Substitutions in a minibinder against the Ohr family peroxiredoxin from Ancylobacter

Target sequence: MSTVLFTGTATCVGGRNGHSQTSDGSVSVDLGMPKNGVLDAGKTTPEHLFATGYAACFGSAVELVGHQKKLDVTGAAVTVAASLVKGDDGFSLAIKLSLKAPALSAEQTKEVLEAAHQVCPYSKATRGNIPVELASS

Starting binder sequence: GSAPELRREERRLERRLDRMVPELERLLARLDRAVDAGDERGARRAYAAIWALGRRMDPVWRRLRAVREELAAQ

The predicted pose of the binder on its target:
């Protein structure tokens, strides 16, 4: 049995050179193609949007598991690097997921990172499909 | 604060966190029960309460860390 707790809806016209926004307007972005690794001011990419959503969602998972484990995760920072890759099977993503937790030991940080990766909805969506490398510092 | 006062405060904060963890687990269980029963409003309320509890836990952790840092400096 499952229940829908929340639905976010977005519509894009024009793809990587277009405009994408949520139905409520809370996210409204223009997209562009990097030139020599530099993106025009005010533009973003699908990879940045994926990384932003994943980092936020994973940050919530860190808070939940940290609270359950009675570990101080205040000030924890999640960084997601989402790479567009081209292989034999076409285009795909490769992810590096990093956690810094200023109040935790290295061992505790790794424990929280791994536990959060098990419960995060984005992690569940990627598991078994694209590579996700975990890192802690 | 004096070291004995800080140690008393540390223990109070630790006890408060000890009570909040079971409260979080009860809310997670409530969410599970609401989902199993098809109670969408109940599930959304339990979900919101879980995050509200988390916001209440954050300042307790911040104060506990500050107390522990002051004790370590003495």
């Amino acid at each position: 049995m499952s229940t829908v707790l929340f639905t976010g809806t977005a519509t894009c016209v024009g793809g990587r050179n277009g405009h994408s926004q949520t139905s409520d307007g809370s996210v409204s972005v223009d997209l562009g193609m990097p030139k020599n690794g530099v993106l025009d001011a005010g533009k973003t990419t699908p990879e940045h949007l994926f990384a932003t959503g994943y980092a936020a969602c994973f940050g919530s998972a860190v808070e939940l598991v940290g609270h359950q484990k009675k570990l101080d995760v205040t000030g924890a920072a999640v960084t997601v690097a989402a790479s567009l890759v081209k292989g034999d099977d076409g285009f795909s993503l490769a992810i590096k997921l990093s956690l810094k937790a200023p109040a935790l030991s290295a061992e505790q940080t790794k424990e929280v990172l791994e536990a959060a990766h098990q419960v995060c909805p984005y992690s569940k969506a990627t598991r078994g499909n694209i590579p996700v490398e975990l890192a802690s510092s | 604060g004096s070291a004995p006062e800080l140690r008393r405060e540390e223990r109070r904060l630790e006890r408060r966190l000890d009570r909040m963890v079971p409260e979080l687990e009860r809310l997670l269980a409530r969410l599970d029960r609401a989902v199993d029963a098809g109670d969408e409003r109940g599930a959304r309320r339990a979900y919101a309460a879980i995050w509200a509890l988390g916001r209440r836990m954050d300042p307790v952790w911040r104060r506990l860390r500050a107390v522990r840092e002051e004790l370590a400096a003495q």

None of these binders was made or assayed, so every structure and every effect on binding is a prediction.

1. L17→V, in the binder's first helix, leaves predicted affinity essentially unchanged. Valine rests against target K70 as leucine did, so a shorter nonpolar side chain appears sufficient. Elsewhere, binder M20, W51 and W61 gain packing, while binder E25 loses its hydrogen bond to target Q68 and binder M57 and D58 lose hold of target H67. These shifts may offset one another, and the starting design remains the running best.

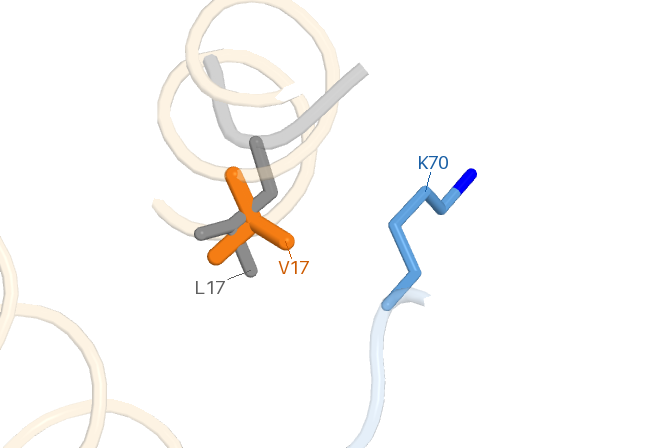
L17→V beside target K70, with the old side chain in gray, the new one in orange and target residues in blue. Here and below, any dashes link polar atoms that lie close in one sampled model; only those that persist from model to model count as bonds in the text.

2. W61→F, in the second helix, is predicted to strengthen binding. Tryptophan lay against the target loop residues K70, L71 and D72. Phenylalanine keeps those contacts and also reaches H67 on the adjoining target helix. The smaller, wholly nonpolar ring probably fits better where helix meets loop. This variant becomes the running best.

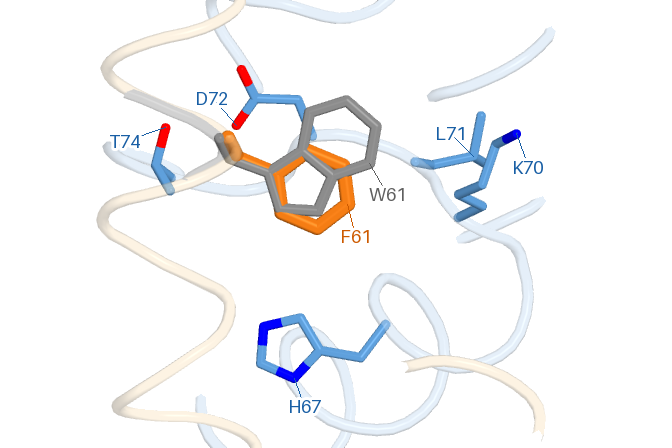
W61→F with target H67, K70, L71, D72 and T74.

3. With E25→R in the first helix, predicted affinity stays about level. Glutamate formed a hydrogen bond with target Q68, and arginine forms one with that residue's backbone. Binder E14 also gains a salt bridge to target K70. Since Q68 is uncharged, it can plausibly partner a long side chain of either charge. The substitution is not kept.

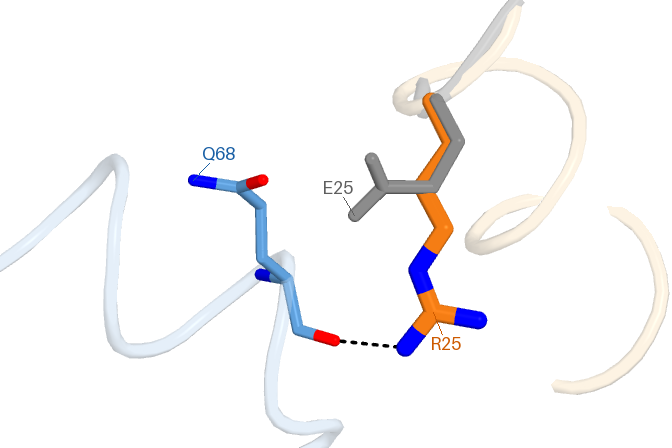
E25→R next to target Q68.

4. Combining L28→Q, R44→E and Y47→R is predicted to weaken binding sharply. The variant cannot be placed reliably on the target, so its contacts are unknown. In the running best, binder L28 sits against target L64 and Q68, Y47 covers target L5, and R44 only grazes target V4 and L5. Putting polar or charged groups against both target leucines is a plausible cause, but the three effects cannot be separated.

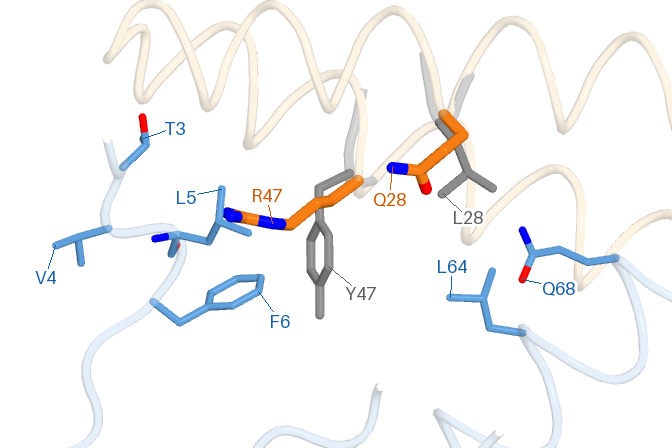
L28→Q and Y47→R, laid onto the earlier design's pose, with target T3, V4, L5, F6, L64 and Q68.

5. E40→R, early in the second helix, makes no appreciable difference to predicted binding. Both side chains lean on T3 near the target's N-terminus. Tolerance of the reversed charge suggests that this contact has little electrostatic character. The running best keeps E40.

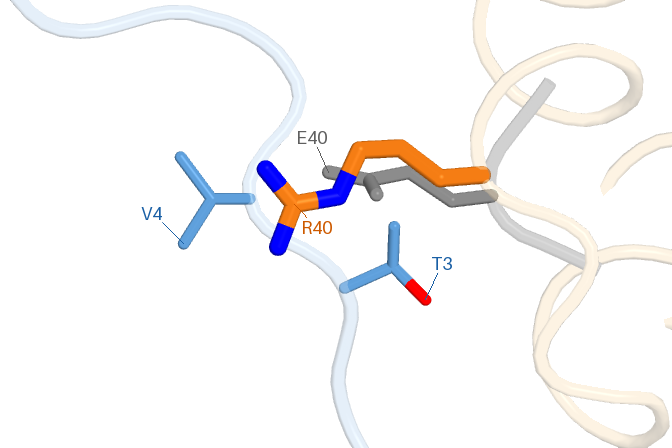
E40→R beside target T3 and V4.

6. Predicted affinity holds steady with R44→L in the second helix. Arginine only skimmed target V4 and L5, whereas leucine settles against L5. Pairing two leucines is chemically reasonable, but the contact seems to add too little to matter, and the substitution is not carried forward.

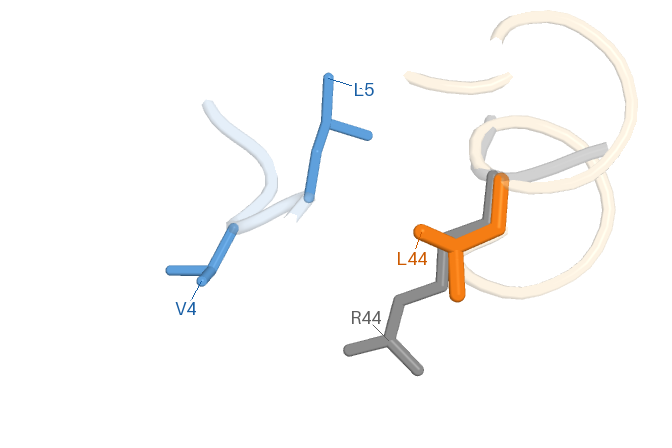
R44→L with target V4 and L5.

7. M57→R, in the second helix, gives a much lower predicted affinity. Arginine retains methionine's contact with target H67 and adds a hydrogen bond to the backbone of target L71, while binder M20 and L53 also engage H67. However, binder L28 comes away from target L64 and Q68, and binder D58 loses its hydrogen bond to H67. Accommodating a long, charged side chain here probably disturbs more useful contacts than it creates.

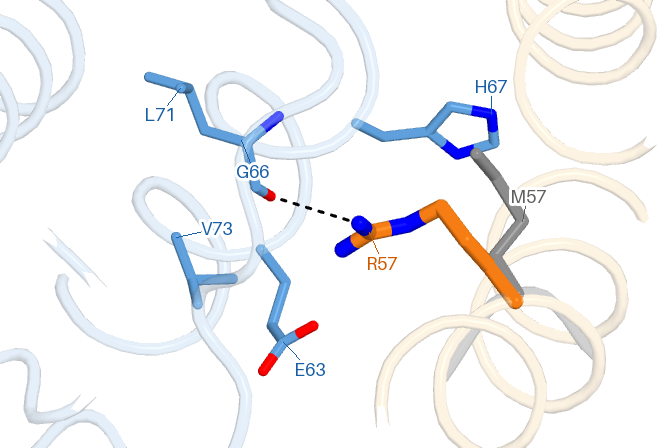
M57→R among target E63, G66, H67, L71 and V73.

8. Together, E25→Q, E40→I and R65→Q are predicted to weaken binding greatly. Binder Q25 only brushes target Q68, where glutamate made a hydrogen bond, and I40 preserves the contact with target T3. Binder Q65 gives up arginine's packing against target A103 and scarcely reaches D72 and T74. Binder R44 gains contact with target L5, but D58 leaves target T74. The looser contacts at positions 25 and 65 are plausible causes, though neither is isolated.

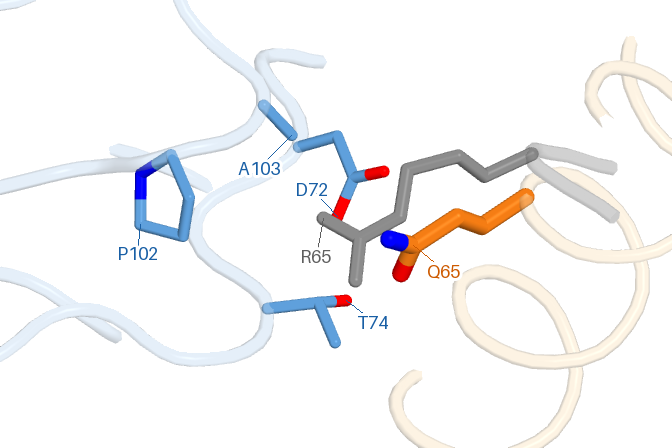
R65→Q with target D72, T74, P102 and A103.

9. For G54→F, in the second helix, predicted affinity is lower. Glycine hardly met target H67, while the new ring lies across E63, L64 and H67. Binder W51 also picks up target E63, but binder L24 loses target L64. The ring may be crowding an existing nonpolar contact instead of filling unused space, which would make a small residue the better fit.

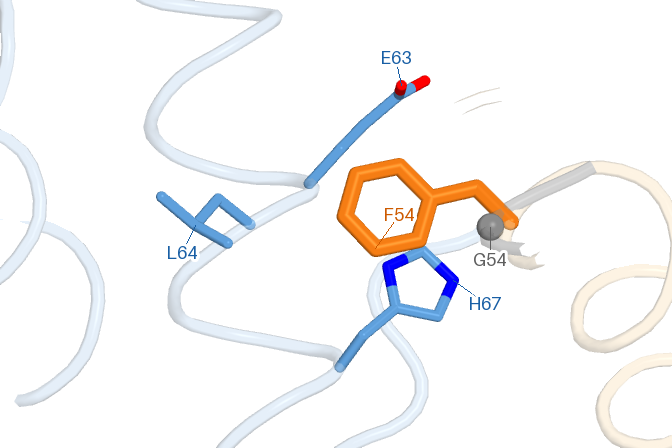
G54→F against target E63, L64 and H67.

10. A large drop in predicted affinity follows F61→R. No dependable bound arrangement emerges, so arginine's contacts cannot be described. The substitution removes the ring that lay against target H67, K70, L71 and D72. Although the acidic D72 is nearby, the result suggests that this site needs a nonpolar face more than a complementary charge.

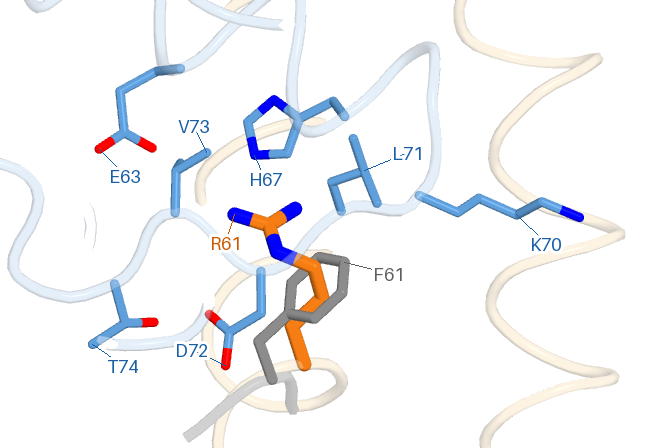
F61→R with target E63, H67, K70, L71, D72, V73 and T74.

11. V35→M, toward the end of the first helix, is predicted to leave binding much as it was. Valine touched target S2, whereas methionine lies against T3 and L5 and makes a backbone hydrogen bond with T3. Binder R44 also forms a hydrogen bond to the backbone of target L5. The contacts do not explain why these additions bring no benefit, and the running best keeps V35.

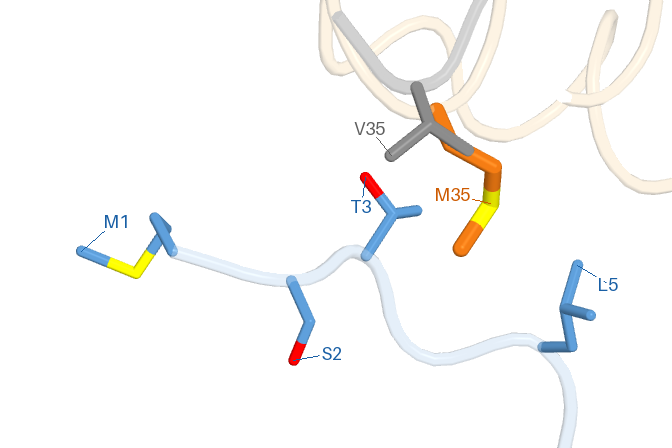
V35→M near target M1, S2, T3 and L5.

12. The variant carrying E25→D, R44→Y and R65→L has far lower predicted affinity. Its position on the target is too uncertain to assign contacts. Aspartate shortens the binder side chain that reached target Q68, tyrosine adds a bulky ring near target V4 and L5, and leucine replaces the long, charged side chain that rested on target A103. Any of these, or their combination, could be responsible.

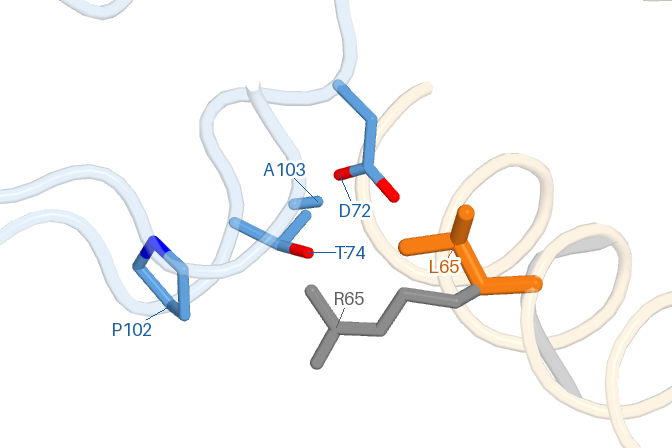
R65→L, laid onto the earlier design's pose, with target D72, T74, P102 and A103.

13. F61→Q is predicted to weaken binding substantially. Glutamine forms a hydrogen bond to the backbone of target L71 but loses the ring's packing from H67 to D72. Binder R65 gains contact with target D72, while L28 separates from target L64 and Q68, and D58 from target T74. As with arginine, a flexible polar side chain seems a poor replacement for the ring, which may also help seat the rest of the binder.

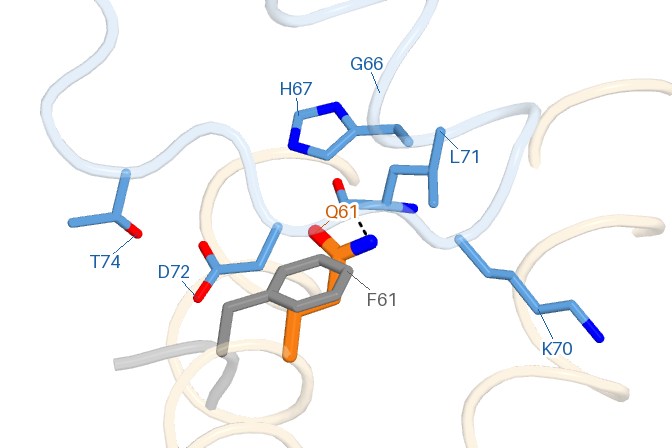
F61→Q with target G66, H67, K70, L71, D72 and T74.

14. E40→A neither raises nor lowers predicted affinity noticeably. Alanine nearly loses the contact that glutamate made with target T3, and binder R44 now rests on target L5. Taken with the arginine variant, this suggests that neither charge nor length matters much at position 40. The running best is unchanged.

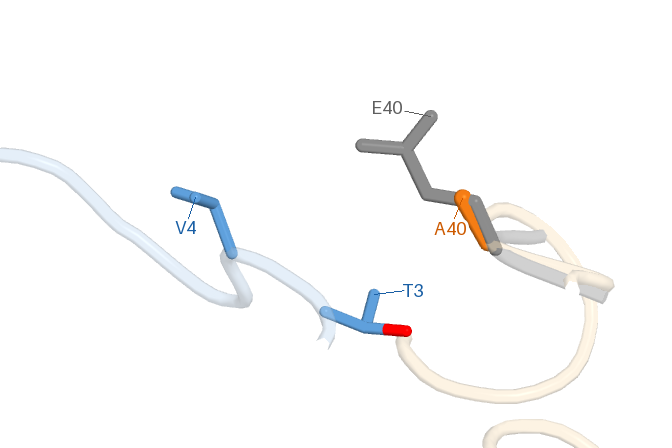
E40→A beside target T3 and V4.

15. Predicted affinity falls steeply when E25→Q, R44→L and F61→Y are combined. Binder Q25 loses the hydrogen bond to target Q68, and L44 lies against target L5. Binder Y61 stays on target K70, L71 and D72 and adds a hydrogen bond to the L71 backbone, but lacks phenylalanine's contact with H67. R44→L was neutral alone, which points toward the other two substitutions without distinguishing between them.

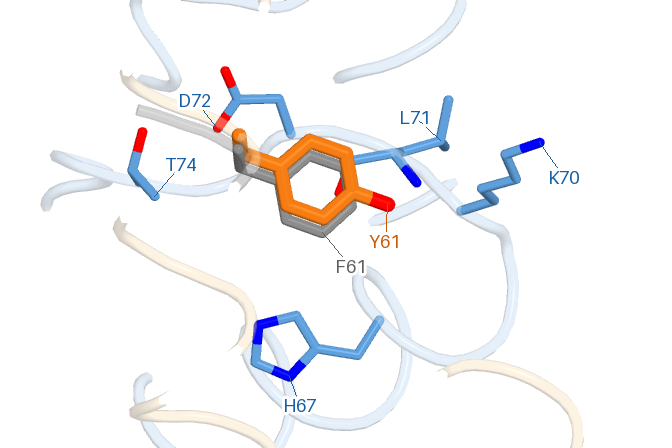
F61→Y with target H67, K70, L71, D72 and T74.

16. R16→Q, W51→L and F61→Y together are predicted to weaken binding considerably. Binder position 16 has no lasting target contact with either residue. Leucine at 51 loses the contact that tryptophan's broad ring made with target S60. Binder Y61 retains all of phenylalanine's partners here, although binder L17 comes off target K70. Losing the tryptophan may contribute, but its share cannot be separated from the others.

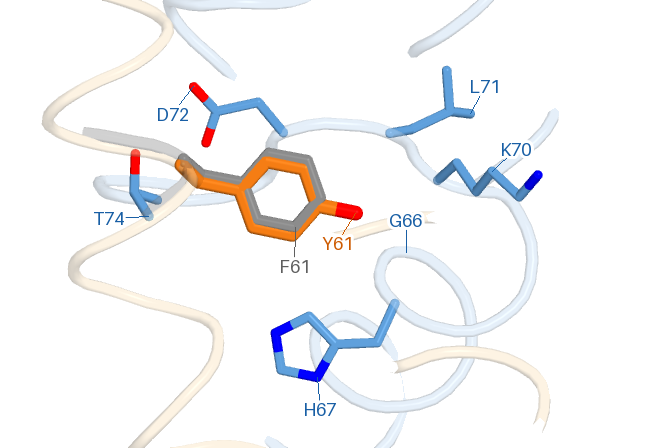
F61→Y among target G66, H67, K70, L71, D72 and T74.

17. On its own, F61→Y lowers predicted affinity. Tyrosine covers target K70, L71 and D72 but not H67, and binder L17 again loses target K70. The added hydroxyl is probably awkward to accommodate, even when it finds a hydrogen bond or the ring keeps its contacts, as in variants 15 and 16. The decline is smaller than in those combinations, suggesting that their other substitutions also carried a cost.

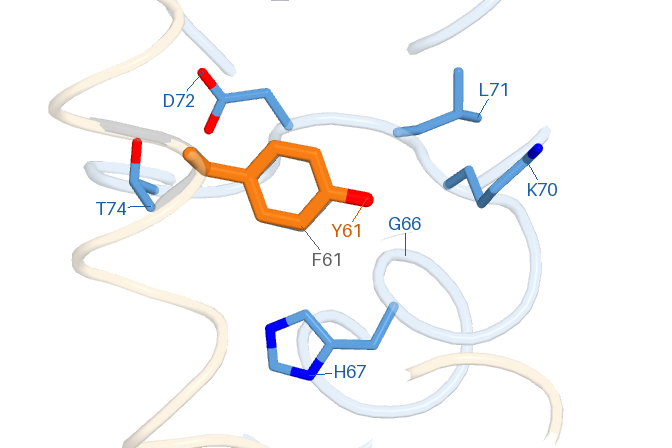
F61→Y with target G66, H67, K70, L71, D72 and T74.

18. With E25→D, Y47→R and F61→Y, predicted affinity is much lower. No trustworthy model of the complex results. The substitutions shorten the binder's hydrogen-bonding partner for target Q68, place a charge where a ring covered target L5, and add the hydroxyl at position 61. Tyrosine alone cost less, so E25→D or Y47→R probably adds to the loss.

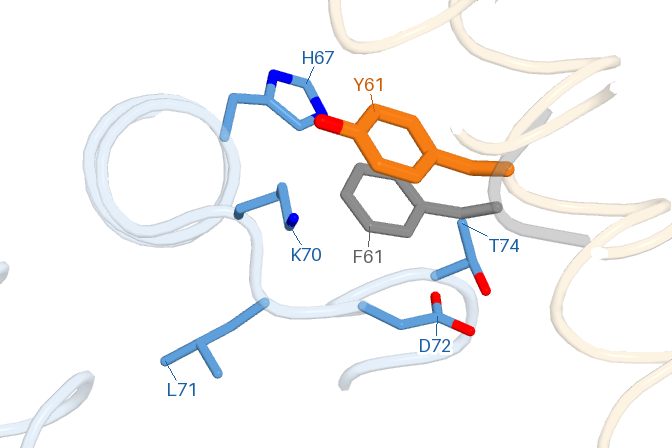
F61→Y, laid onto the earlier design's pose, with target H67, K70, L71, D72 and T74.

19. The combination of L31→F, R41→E and P59→R is predicted to strengthen binding. Leucine at 31, in the first helix, had no consistent target contact, whereas phenylalanine reaches the nonpolar side chain of target L5. Binder positions 41 and 59 stay clear of the target, and binder R65 loses its contact with target A103. The new ring is the most direct explanation, but removing a proline could steady the second helix, and the charge changes could also matter. No substitution can be credited alone, and all three join the running best.

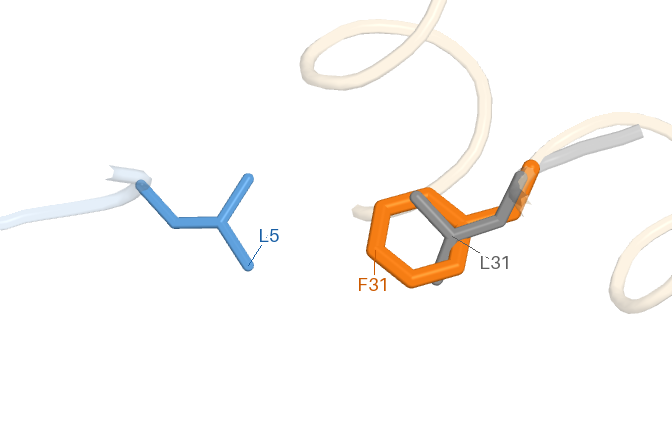
L31→F beside target L5.

The best design overall is variant 19, which differs from the start by L31→F, R41→E, P59→R and W61→F. Its predicted affinity is much higher than that of the starting binder, and its interface is modelled with confidence.

Final binder sequence: GSAPELRREERRLERRLDRMVPELERLLARFDRAVDAGDEEGARRAYAAIWALGRRMDRVFRRLRAVREELAAQ

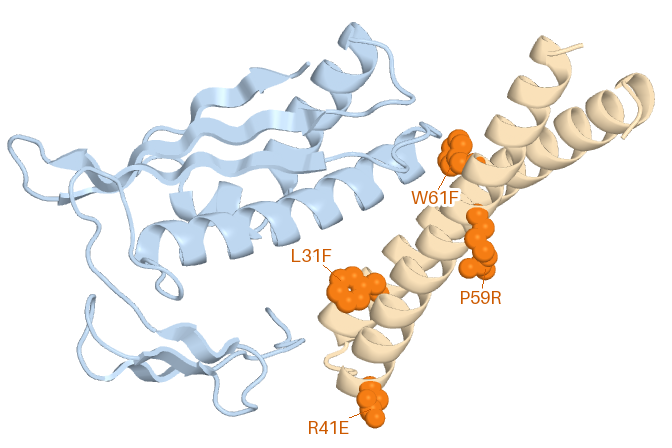
The whole final complex, with the target in pale blue, the binder in pale orange and the side chains that differ from the start as orange spheres.

For this target, the predictions favor nonpolar packing along the helix bearing L64, H67 and Q68 and the loop from K70 to D72. The clearest preference is for phenylalanine at binder position 61, against that loop. Tryptophan and tyrosine are less favorable, and glutamine and arginine much less so. Binder L24 and L28 cover target L64 and Q68, M57 meets target H67, and L17 and V21 flank target K70. The predictions favor keeping methionine over arginine at 57 and avoiding a bulky ring at 54. They also support binder F31 and Y47 against target L5 and W51 against target S60, although these positions were changed only in combinations.

Polar contacts surround this packing in the final model. Binder D18 and R65 form salt bridges with target K70 and D72, and hydrogen bonds join binder E25 to target Q68, D58 to target H67, R65 to target T74 and R44 to the backbone of target V4. Glutamate or arginine serves at 25, and arginine is the safer choice at 65, since its replacements appeared only in variants with much lower predicted affinity. Binder D58 also lies near the like-charged target E63, a possible liability that remains unexplored. Positions 35, 40 and 44 tolerate the single substitutions tried, without predicted gain. Above all, the predictions argue against giving up nonpolar packing at positions 57 and 61 for an extra hydrogen bond.